# Reading the interface between a nanobody and rice ATG8D

The target, autophagy-related protein 8D from Oryza sativa subsp. japonica: MKPRPFKEEFTLEERAKESAAMIASYPDRIPVIVEKFSRSNLPEMEKRKYLVPCNMPVGQFIFILRSRLHLSPGTALFVFVNNTLPQTAQLMGSVYESYKDEGDGFLYLCYSSEKTFG

The starting binder, a nanobody (VHH): QVQLVETGGGLVQPGGSLRLSCTASGFPFIFHSMNWVRQAPGKGLEWLSRISVIRGEIKYADSVKGRFTISRDNAKNTLYLQMNSLQPDDTAVYFCARSGKGIEVGVGALDSWGQGTQVTVSS

This is the structural model for those sequences.
């Protein structure tokens, strides 16, 4: 059974309230939603909501996601923000400031087995 | 509608202190980085400080570092600038401004502005 997208399951007001509470409690971390690209054959993420240290490199966060998905070493995983691949050396805090949803305060990431949406 | 309203300006003697406030409305303040900018008489805009959504990222221009302190109260939708050791060349109109997207600093990175508050440092 496919979960509904986070933005479809919760109202703007609910999402904004939750992210604001997370930021107030953990000011050095960023609230992140991670969802599967719908046409990808990768497993669904059991936990889609993350509180990520702002100084964590993108590459380290991707490694955590591989572990959470229980992927074998040969399985491809690509993580997108705004349909682009962020640099693995870029810090998650920098990605957040550039791409966060300014209405609800979450950073939305999408993962896929393919490097492009197609 | 985005509104930024500065208060707390006034006349102060050299060596004195002032605290500026900026009350924000019309947008979710907590999700935006905020800035102070000033414009001295006959001069251009000078970016002074930025406080990010993530509290570990506060930046200052060299001209005010050590004398000015930026802070925010997200529950009150209010940005502050504590100004100490004021000198006559700090005389300016001080503006509160909201950052656009990204981590860049400087006047070109700002998308919304208040009307400003006058600070005059004079004996």
């Amino acid at each position: 059974m496919k979960p509904r997208p986070f933005k479809e399951e919760f109202t703007l007001e609910e999402r904004a309230k939750e992210s604001a509470a997370m930021i107030a409690s953990y000011p050095d971390r960023i609230p992140v939603i991670v969802e599967k690209f719908s046409r990808s054959n990768l497993p669904e993420m059991e936990k889609r909501k993350y509180l990520v240290p702002c100084n964590m490199p993108v590459g380290q966060f991707i490694f955590i996601l591989r572990s959470r998905l229980h992927l074998s070493p040969g399985t491809a995983l690509f993580v997108f923000v705004n349909n682009t691949l962020p640099q693995t050396a870029q810090l998650m805090g920098s990605v957040y400031e550039s791409y966060k949803d300014e209405g609800d305060g979450f950073l939305y990431l999408c993962y896929s087995s393919e490097k492009t949406f197609g | 509608q985005v509104q930024l309203v500065e208060t707390g300006g006034g006349l102060v003697q050299p060596g004195g202190s002032l605290r500026l406030s900026c009350t924000a409305s019309g947008f979710p303040f907590i999700f935006h980085s905020m800035n102070w900018v000033r414009q001295a008489p006959g001069k251009g805009l000078e970016w002074l400080s930025r406080i990010s959504v993530i509290r570990g990222e506060i930046k200052y221009a060299d001209s005010v570092k050590g004398r000015f302190t930026i802070s925010r109260d997200n529950a009150k939708n209010t940005l502050y600038l504590q100004m100490n050791s004021l000198q006559p060349d700090d005389t300016a109109v001080y503006f509160c401004a909201r950052s656009g997207k990204g981590i860049e600093v400087g006047v070109g990175a700002l998308d919304s502005w208040g009307q400003g508050t006058q600070v005059t440092v004079s004996s």

Numbering runs sequentially along each chain, with no antibody scheme. All structures and outcomes here are computed rather than measured, so real binding may differ.

The site includes a helical target surface bearing Ala16, Ala20 and Ile23, another bearing Ser94 and Glu97, and an acidic loop containing Glu102 and Asp104. Initially, binder Phe31 in CDR1 lies between the first surface and that loop. CDR2 meets target Pro27, Ile30, Cys54 and Tyr96, while CDR3 reaches target Glu97 and Glu102.

Each variant is built on the parent sequence, the best design so far. Its changes carry forward only if it becomes the new parent.

## 1. Position 32

Judged against the parent sequence, glutamine in place of His32 confers essentially no change in predicted binding. The CDR1 histidine rests against target Glu102, which glutamine only grazes. Binder Lys101 gains a salt bridge to that glutamate, perhaps compensating.

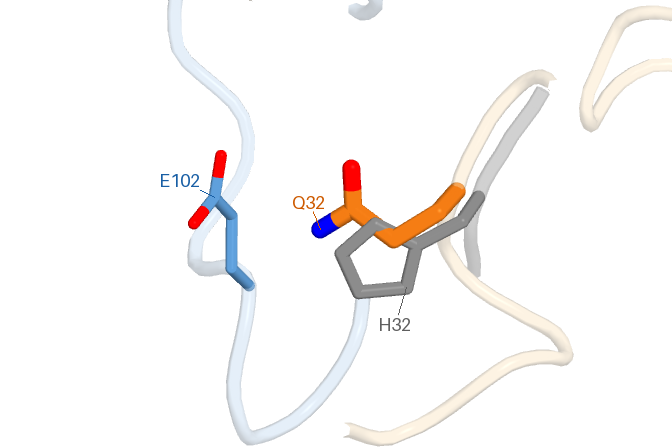
Glutamine in place of His32 beside target Glu102, with the old side chain gray, the new one orange and target residues blue. Each close-up shows one of several predicted models, with close polar atoms joined by dashes; a bond that most other predictions lack is treated as absent in the text.

## 2. Position 31

With asparagine in place of Phe31, the binder is predicted to hold the target far less firmly. The phenyl ring lies against target Ala16, Ala20, Ile23 and the loop from Gly103 to Gly105, whereas the variant cannot be placed reliably. A small polar amide probably cannot fill this largely nonpolar space.

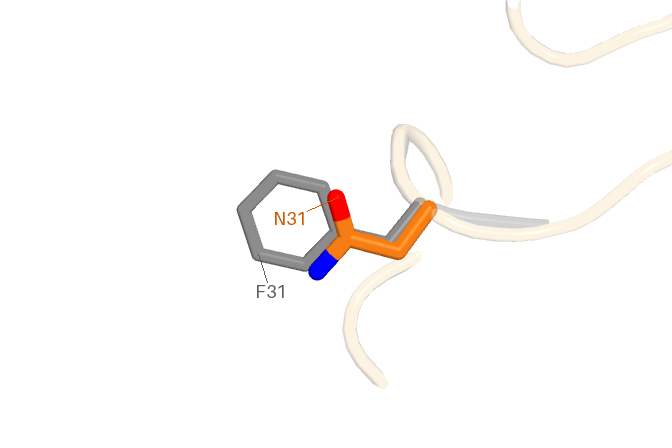
Asparagine in place of Phe31, with the old binder laid onto the new pose and no target residue near enough to draw.

## 3. Position 103

If asparagine is introduced in place of Ile103, binding is expected to stay about the same. This CDR3 residue gives up contact with target Glu97 and hydrogen-bonds to target Ser94, while binder Arg50 gains a salt bridge to Glu97. The position seems not to need a hydrophobic side chain.

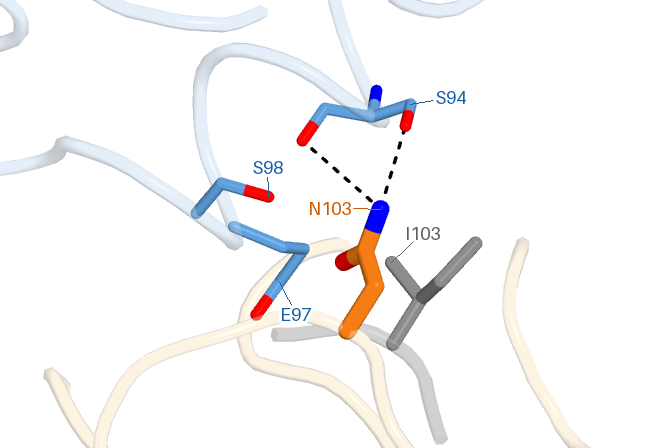
Asparagine in place of Ile103, with target Ser94, Glu97 and Ser98.

## 4. Positions 58, 103, 104 and 106

The variant with lysine in place of Ile58, aspartate in place of Ile103, and serines in place of Glu104 and Gly106 is predicted to associate about as readily as the parent sequence. Like asparagine, aspartate exchanges contact with target Glu97 for a hydrogen bond to target Ser94. The other changed positions make no lasting contact before or after.

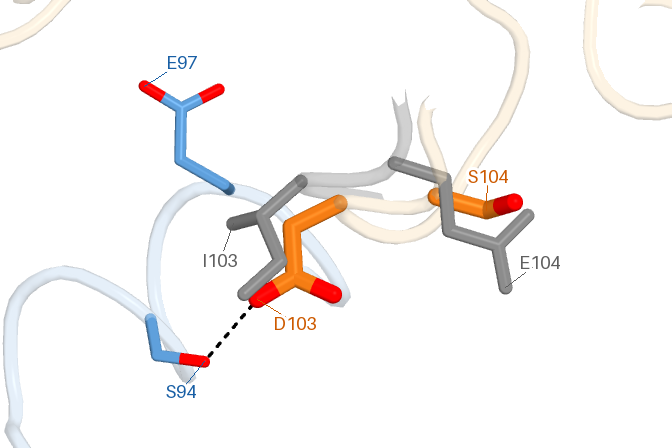
Aspartate and serine in place of Ile103 and Glu104, with target Ser94 and Glu97.

## 5. Positions 28, 101, 103 and 111

Histidine in place of Pro28, arginine in place of Lys101, glutamate in place of Ile103 and lysine in place of Asp111 together confer improved predicted binding. This variant becomes the parent sequence.

Binder His28 reaches target Ala16, where proline only skimmed the acidic loop. Binder Arg101 keeps the contact with target Glu102 and adds hydrogen bonds to the target backbone at Ser98 and Lys100, a role suited to its broad guanidinium group. Binder Glu103 touches target Ser94 and Glu97, and binder Lys111 forms a salt bridge with target Glu102. No single change can take the credit.

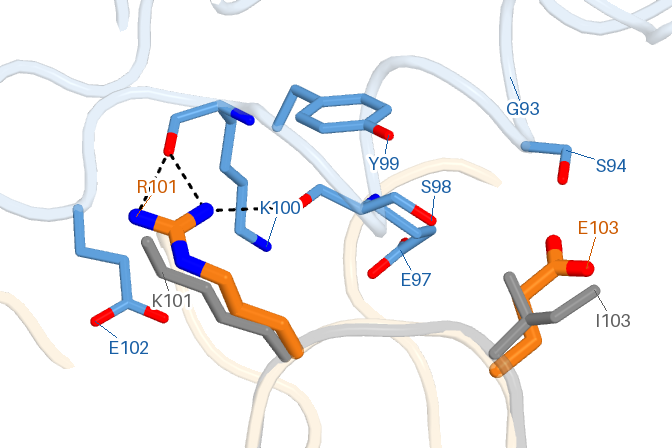
Arginine and glutamate in place of Lys101 and Ile103, with target Ser94, Glu97, Ser98, Lys100 and Glu102.

## 6. Positions 28 and 103

With proline in place of His28 and aspartate in place of Glu103, the binder is predicted to hold the target about as firmly. Proline loses target Ala16, and the shorter acid keeps target Glu97 but loses Ser94. A new hydrogen bond from binder Ser33 to target Glu97 may help offset these losses.

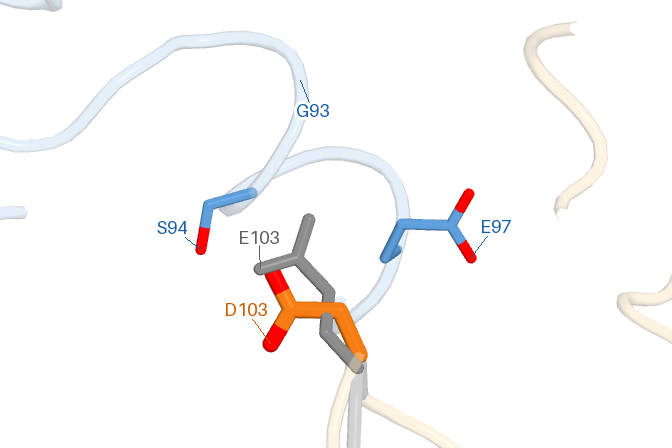
Aspartate in place of Glu103, with target Gly93, Ser94 and Glu97.

## 7. Positions 28, 101, 103 and 104

If the binder takes proline in place of His28, lysine in place of Arg101, isoleucine in place of Glu103 and lysine in place of Glu104, binding is expected to weaken. The reversions remove contacts with target Ala16 and Ser94, along with arginine's hydrogen bonds to the target backbone. Binder position 104 stays free of steady contact, so the combined reversions are a plausible cause, though the added positive charge may also matter.

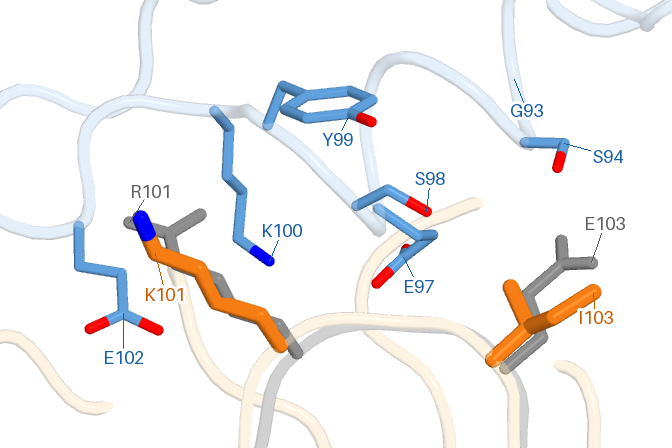
Lysine and isoleucine in place of Arg101 and Glu103, with target Ser94, Glu97, Ser98, Lys100 and Glu102.

## 8. Positions 28 and 103

The variant with proline in place of His28 and arginine in place of Glu103 is predicted to associate less readily than the parent sequence. It differs from variant 6 only at position 103, so arginine appears less suitable there than aspartate. It lies along target Gly93, Ser94 and Glu97 without forming a salt bridge. Its bulk may be awkward against this helix, but the contacts leave the cause open.

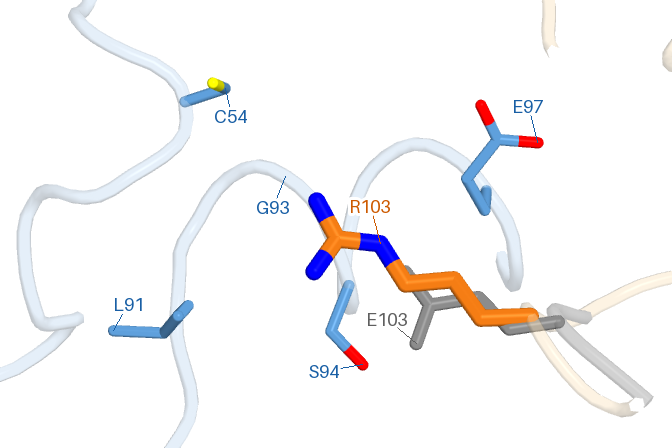
Arginine in place of Glu103, with target Cys54, Leu91, Gly93, Ser94 and Glu97.

## 9. Positions 32 and 100

Judged against the parent sequence, phenylalanine in place of His32 and serine in place of Gly100 confer improved predicted binding. Both carry forward.

Phenylalanine leans on target Glu102 as histidine did, and serine, like glycine, makes no steady contact. Nearby, binder Arg101 gains a salt bridge to target Glu102, and binder Glu103 a hydrogen bond to target Ser94. The pair may act by settling the binder's loops, since serine is less flexible than glycine, but their contributions cannot be separated.

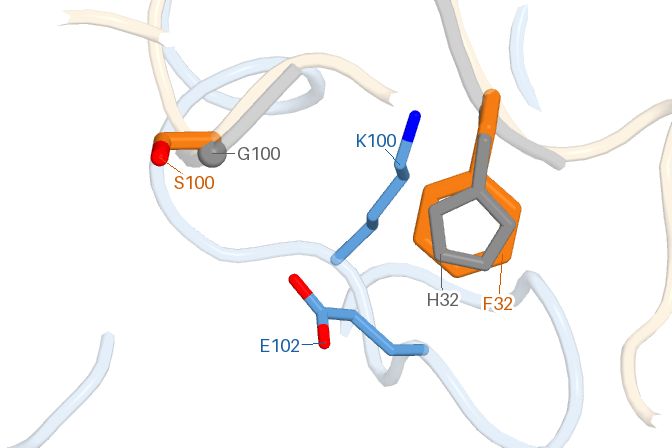
Phenylalanine and serine in place of His32 and Gly100, with target Lys100 and Glu102.

## 10. Position 101

With lysine in place of Arg101, the binder is predicted to hold the target about as firmly. Lysine still touches target Ser98 and Glu102 and hydrogen-bonds to the backbone of target Lys100, but loses the salt bridge and the bond to Ser98. Binder Arg50 pairs with target Glu97, possibly making up the difference. The parent keeps arginine.

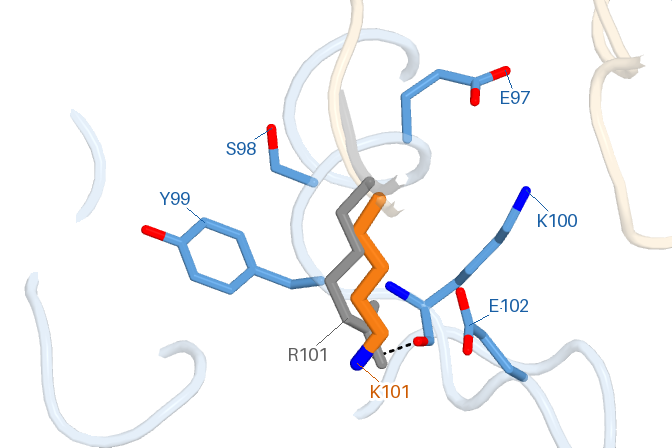
Lysine in place of Arg101, with target Glu97 to Lys100 and Glu102.

## 11. Positions 28, 101, 104 and 106

If the binder takes proline in place of His28, lysine in place of Arg101, and serines in place of Glu104 and Gly106, binding is expected to weaken greatly. Contact between binder position 28 and target Ala16 disappears, lysine retains only target Glu102, and neither serine engages the target. Each change has appeared in a neutral variant, and the contacts do not fully explain so large a drop. Changes tolerated in one setting need not be tolerated together.

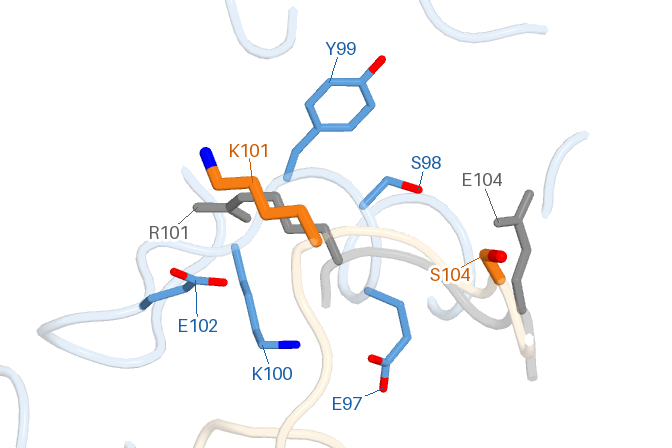
Lysine and serine in place of Arg101 and Glu104, with target Glu97 to Lys100 and Glu102.

## 12. Positions 30, 33, 54 and 55

The variant with phenylalanine in place of Ile30, histidine in place of Ser33, tyrosine in place of Ile54 and asparagine in place of Arg55 is predicted to associate far less readily. In the parent, binder Ile30 fits against target Ala20, Ile23 and Ala24, and binder Ile54 against target Ile30, Cys54 and Tyr96. No dependable arrangement emerges for the variant. The added rings may crowd surfaces suited to smaller side chains, although no change is isolated.

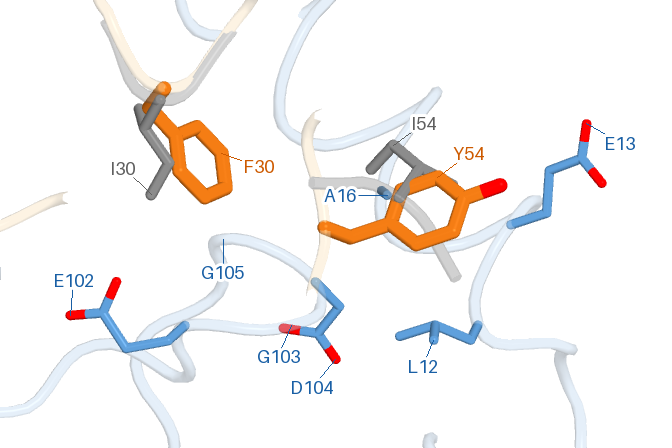
Tyrosine and phenylalanine in place of Ile54 and Ile30, with the old binder laid onto the new pose near target Leu12, Glu13, Ala16 and Glu102 to Gly105.

## 13. Positions 28 and 31

Methionine in place of His28 and arginine in place of Phe31 confer greatly diminished predicted binding. The parent's residues both touch target Ala16, with the phenyl ring extending to Ile23, but the variant's placement is uncertain. A charged group probably suits the ring's site poorly, consistent with variant 2, though methionine may contribute.

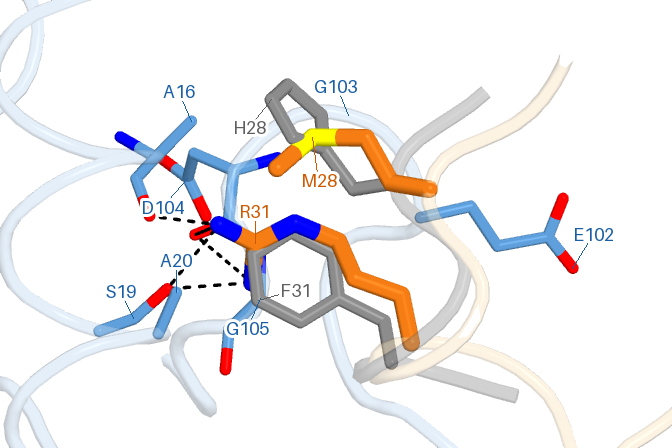
Arginine and methionine in place of Phe31 and His28, with target Ala16, Ser19, Ala20 and Glu102 to Gly105.

## 14. Positions 30, 31, 55 and 102

With tyrosine in place of Ile30, lysine in place of Phe31, serine in place of Arg55 and arginine in place of Gly102, the binder is predicted to hold the target far less firmly. In the parent, binder Arg55 and Gly102 make backbone-to-backbone hydrogen bonds with target Pro27 and Glu97, respectively. The variant alters both residues along with the hydrophobic pair in CDR1, and yields no trustworthy complex. Losing the phenyl ring could be enough to explain this.

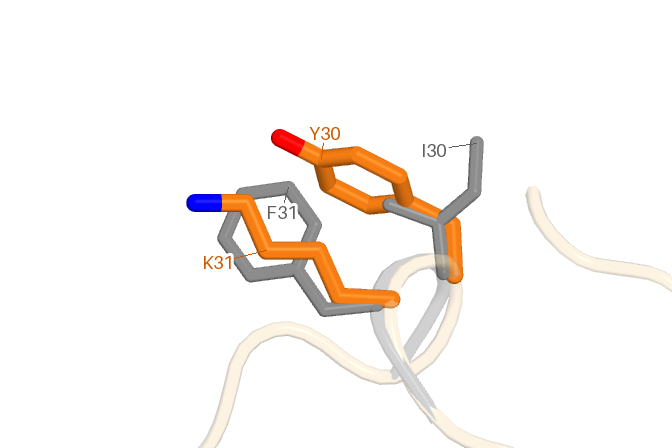
Lysine and tyrosine in place of Phe31 and Ile30, with the old binder laid onto the new pose and no target residue near enough to draw.

## 15. Positions 31, 32, 101 and 102

If the binder takes asparagine in place of Phe31, tyrosines in place of Phe32 and Arg101, and threonine in place of Gly102, binding is expected to weaken greatly. The parent's Phe32 and Arg101 both meet target Glu102, but the variant's pose is too uncertain to read. Asparagine at position 31 causes a large predicted loss alone, so we learn little about the other changes.

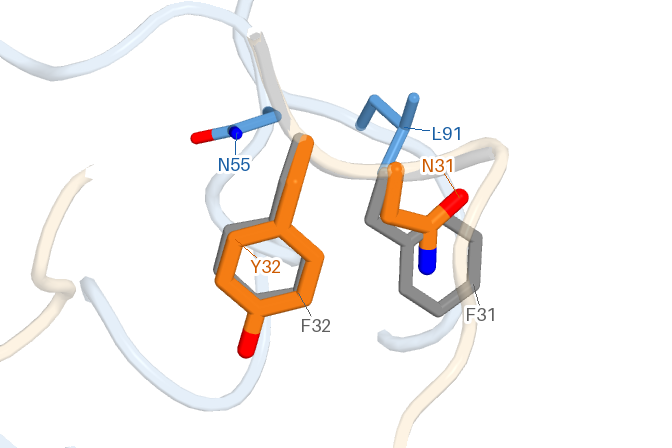
Asparagine and tyrosine in place of Phe31 and Phe32, with the old binder laid onto the new pose near target Asn55 and Leu91.

## 16. Positions 56, 101, 107 and 111

The variant with asparagine in place of Gly56, lysine in place of Arg101, proline in place of Val107 and aspartate in place of Lys111 is predicted to associate less readily. At binder position 111, a salt bridge to target Glu102 gives way to a like charge nearby, making repulsion a plausible cause. Lysine at 101 is tolerated alone, and binder positions 56 and 107 make no steady contact, though they could affect loop shape.

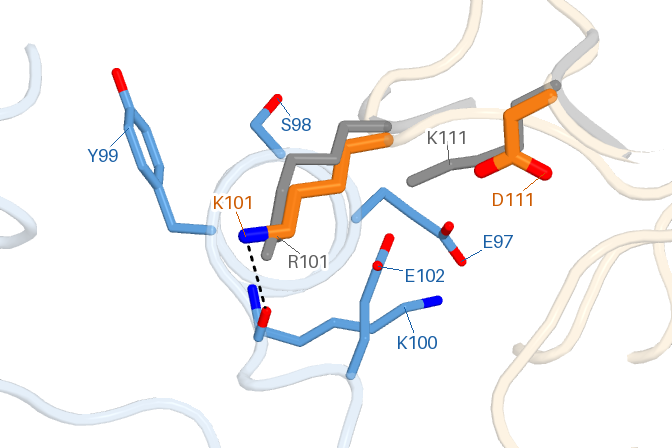
Lysine and aspartate in place of Arg101 and Lys111, with target Glu97 to Lys100 and Glu102.

## 17. Positions 53 and 55

Judged against the parent sequence, tyrosine in place of Val53 and tryptophan in place of Arg55 confer greatly diminished predicted binding. Where valine only brushed the target, tyrosine hydrogen-bonds to the backbone of target Ile23 and Ala24. Tryptophan spreads over target Cys54, Leu91, Gly93 and Ser94, but the backbone bond to target Pro27 is lost. The large rings may displace CDR2: added contacts need not mean a better fit.

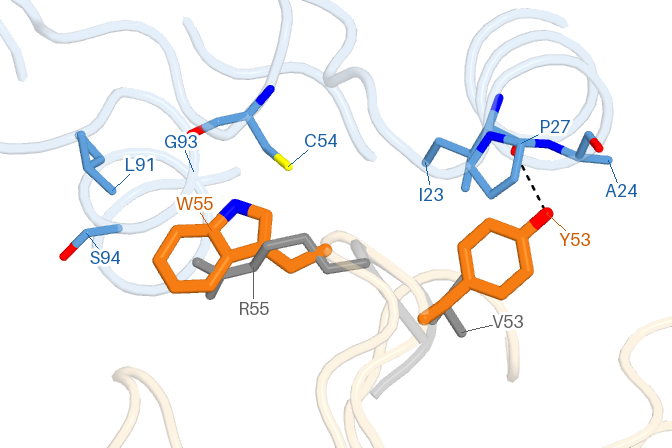
Tryptophan and tyrosine in place of Arg55 and Val53, with target Ile23, Ala24, Pro27, Cys54 and Leu91.

## 18. Position 111

With asparagine in place of Lys111, the binder is predicted to hold the target slightly more firmly, and this variant becomes the parent sequence. The salt bridge to target Glu102 disappears with nothing steady replacing it, so the contacts do not explain the small gain. Read alongside variants 5 and 16, this suggests that avoiding a negative charge here matters more than supplying a positive one.

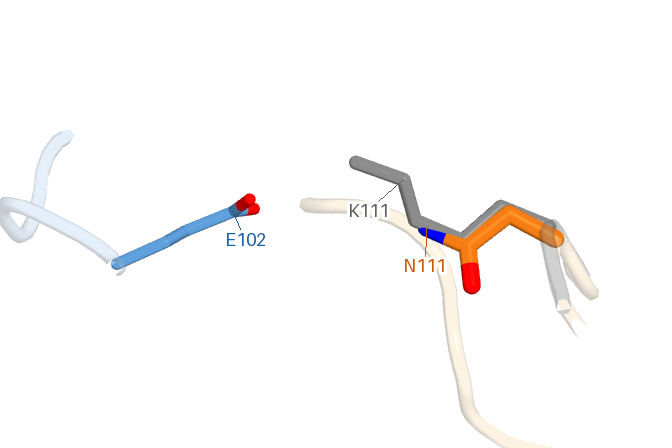
Asparagine in place of Lys111, with target Glu102.

## 19. Positions 31 and 102

If the binder takes asparagine in place of Phe31 and lysine in place of Gly102, binding is expected to weaken greatly. No reliable bound arrangement is found. Lysine might disturb the close approach of binder Gly102 to the backbone of target Glu97, but the missing phenyl ring could account for the result alone.

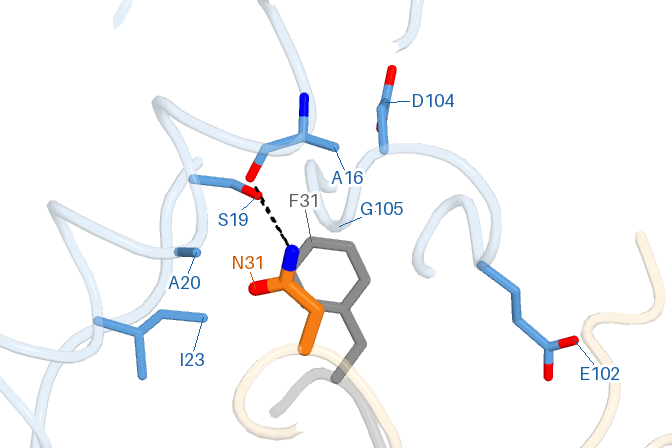
Asparagine in place of Phe31, with target Ala16, Ser19, Ala20, Ile23, Asp104 and Gly105.

## The resulting design

The best design overall is variant 18: QVQLVETGGGLVQPGGSLRLSCTASGFHFIFFSMNWVRQAPGKGLEWLSRISVIRGEIKYADSVKGRFTISRDNAKNTLYLQMNSLQPDDTAVYFCARSSRGEEVGVGALNSWGQGTQVTVSS

It carries His28, Phe32, Ser100, Arg101, Glu103 and Asn111. Its predicted binding is far better than that of the starting design, and its interface is modelled with confidence.

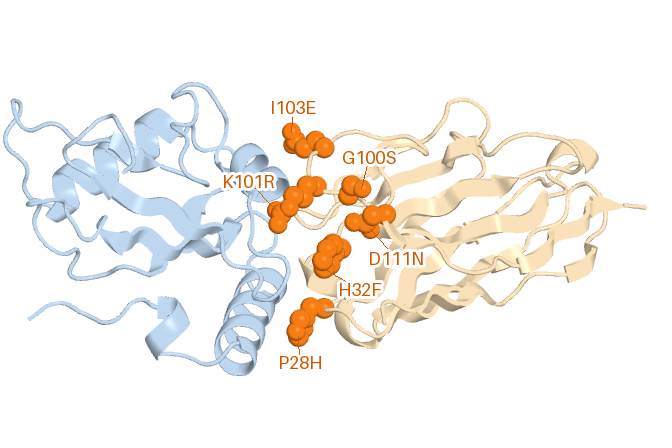
The whole final complex, with the target pale blue, the binder pale orange and side chains that differ from the start as orange spheres.

## What this target wants from a binder

The predictions favor phenylalanine at binder position 31, between the target's alanine-rich helix and acidic loop. Every variant with a polar or charged residue there fares far worse. Binder Ile30 and Ile54 supply further hydrophobic contact, while Arg55 and Gly102 supply backbone hydrogen bonds, although none of these is tested alone.

Near target Glu102, the predictions favor a long, positively charged side chain at binder position 101, the pairing of Phe32 with Ser100, and, by a small margin, neutral asparagine at 111. Binder position 103 accepts isoleucine, asparagine or an acid. They disfavor arginine at 103, large rings together at 53 and 55, and probably an acid at 111. Binder His28 and Arg101 each appear replaceable, but both variants that give up the pair, alongside other changes, lose predicted binding.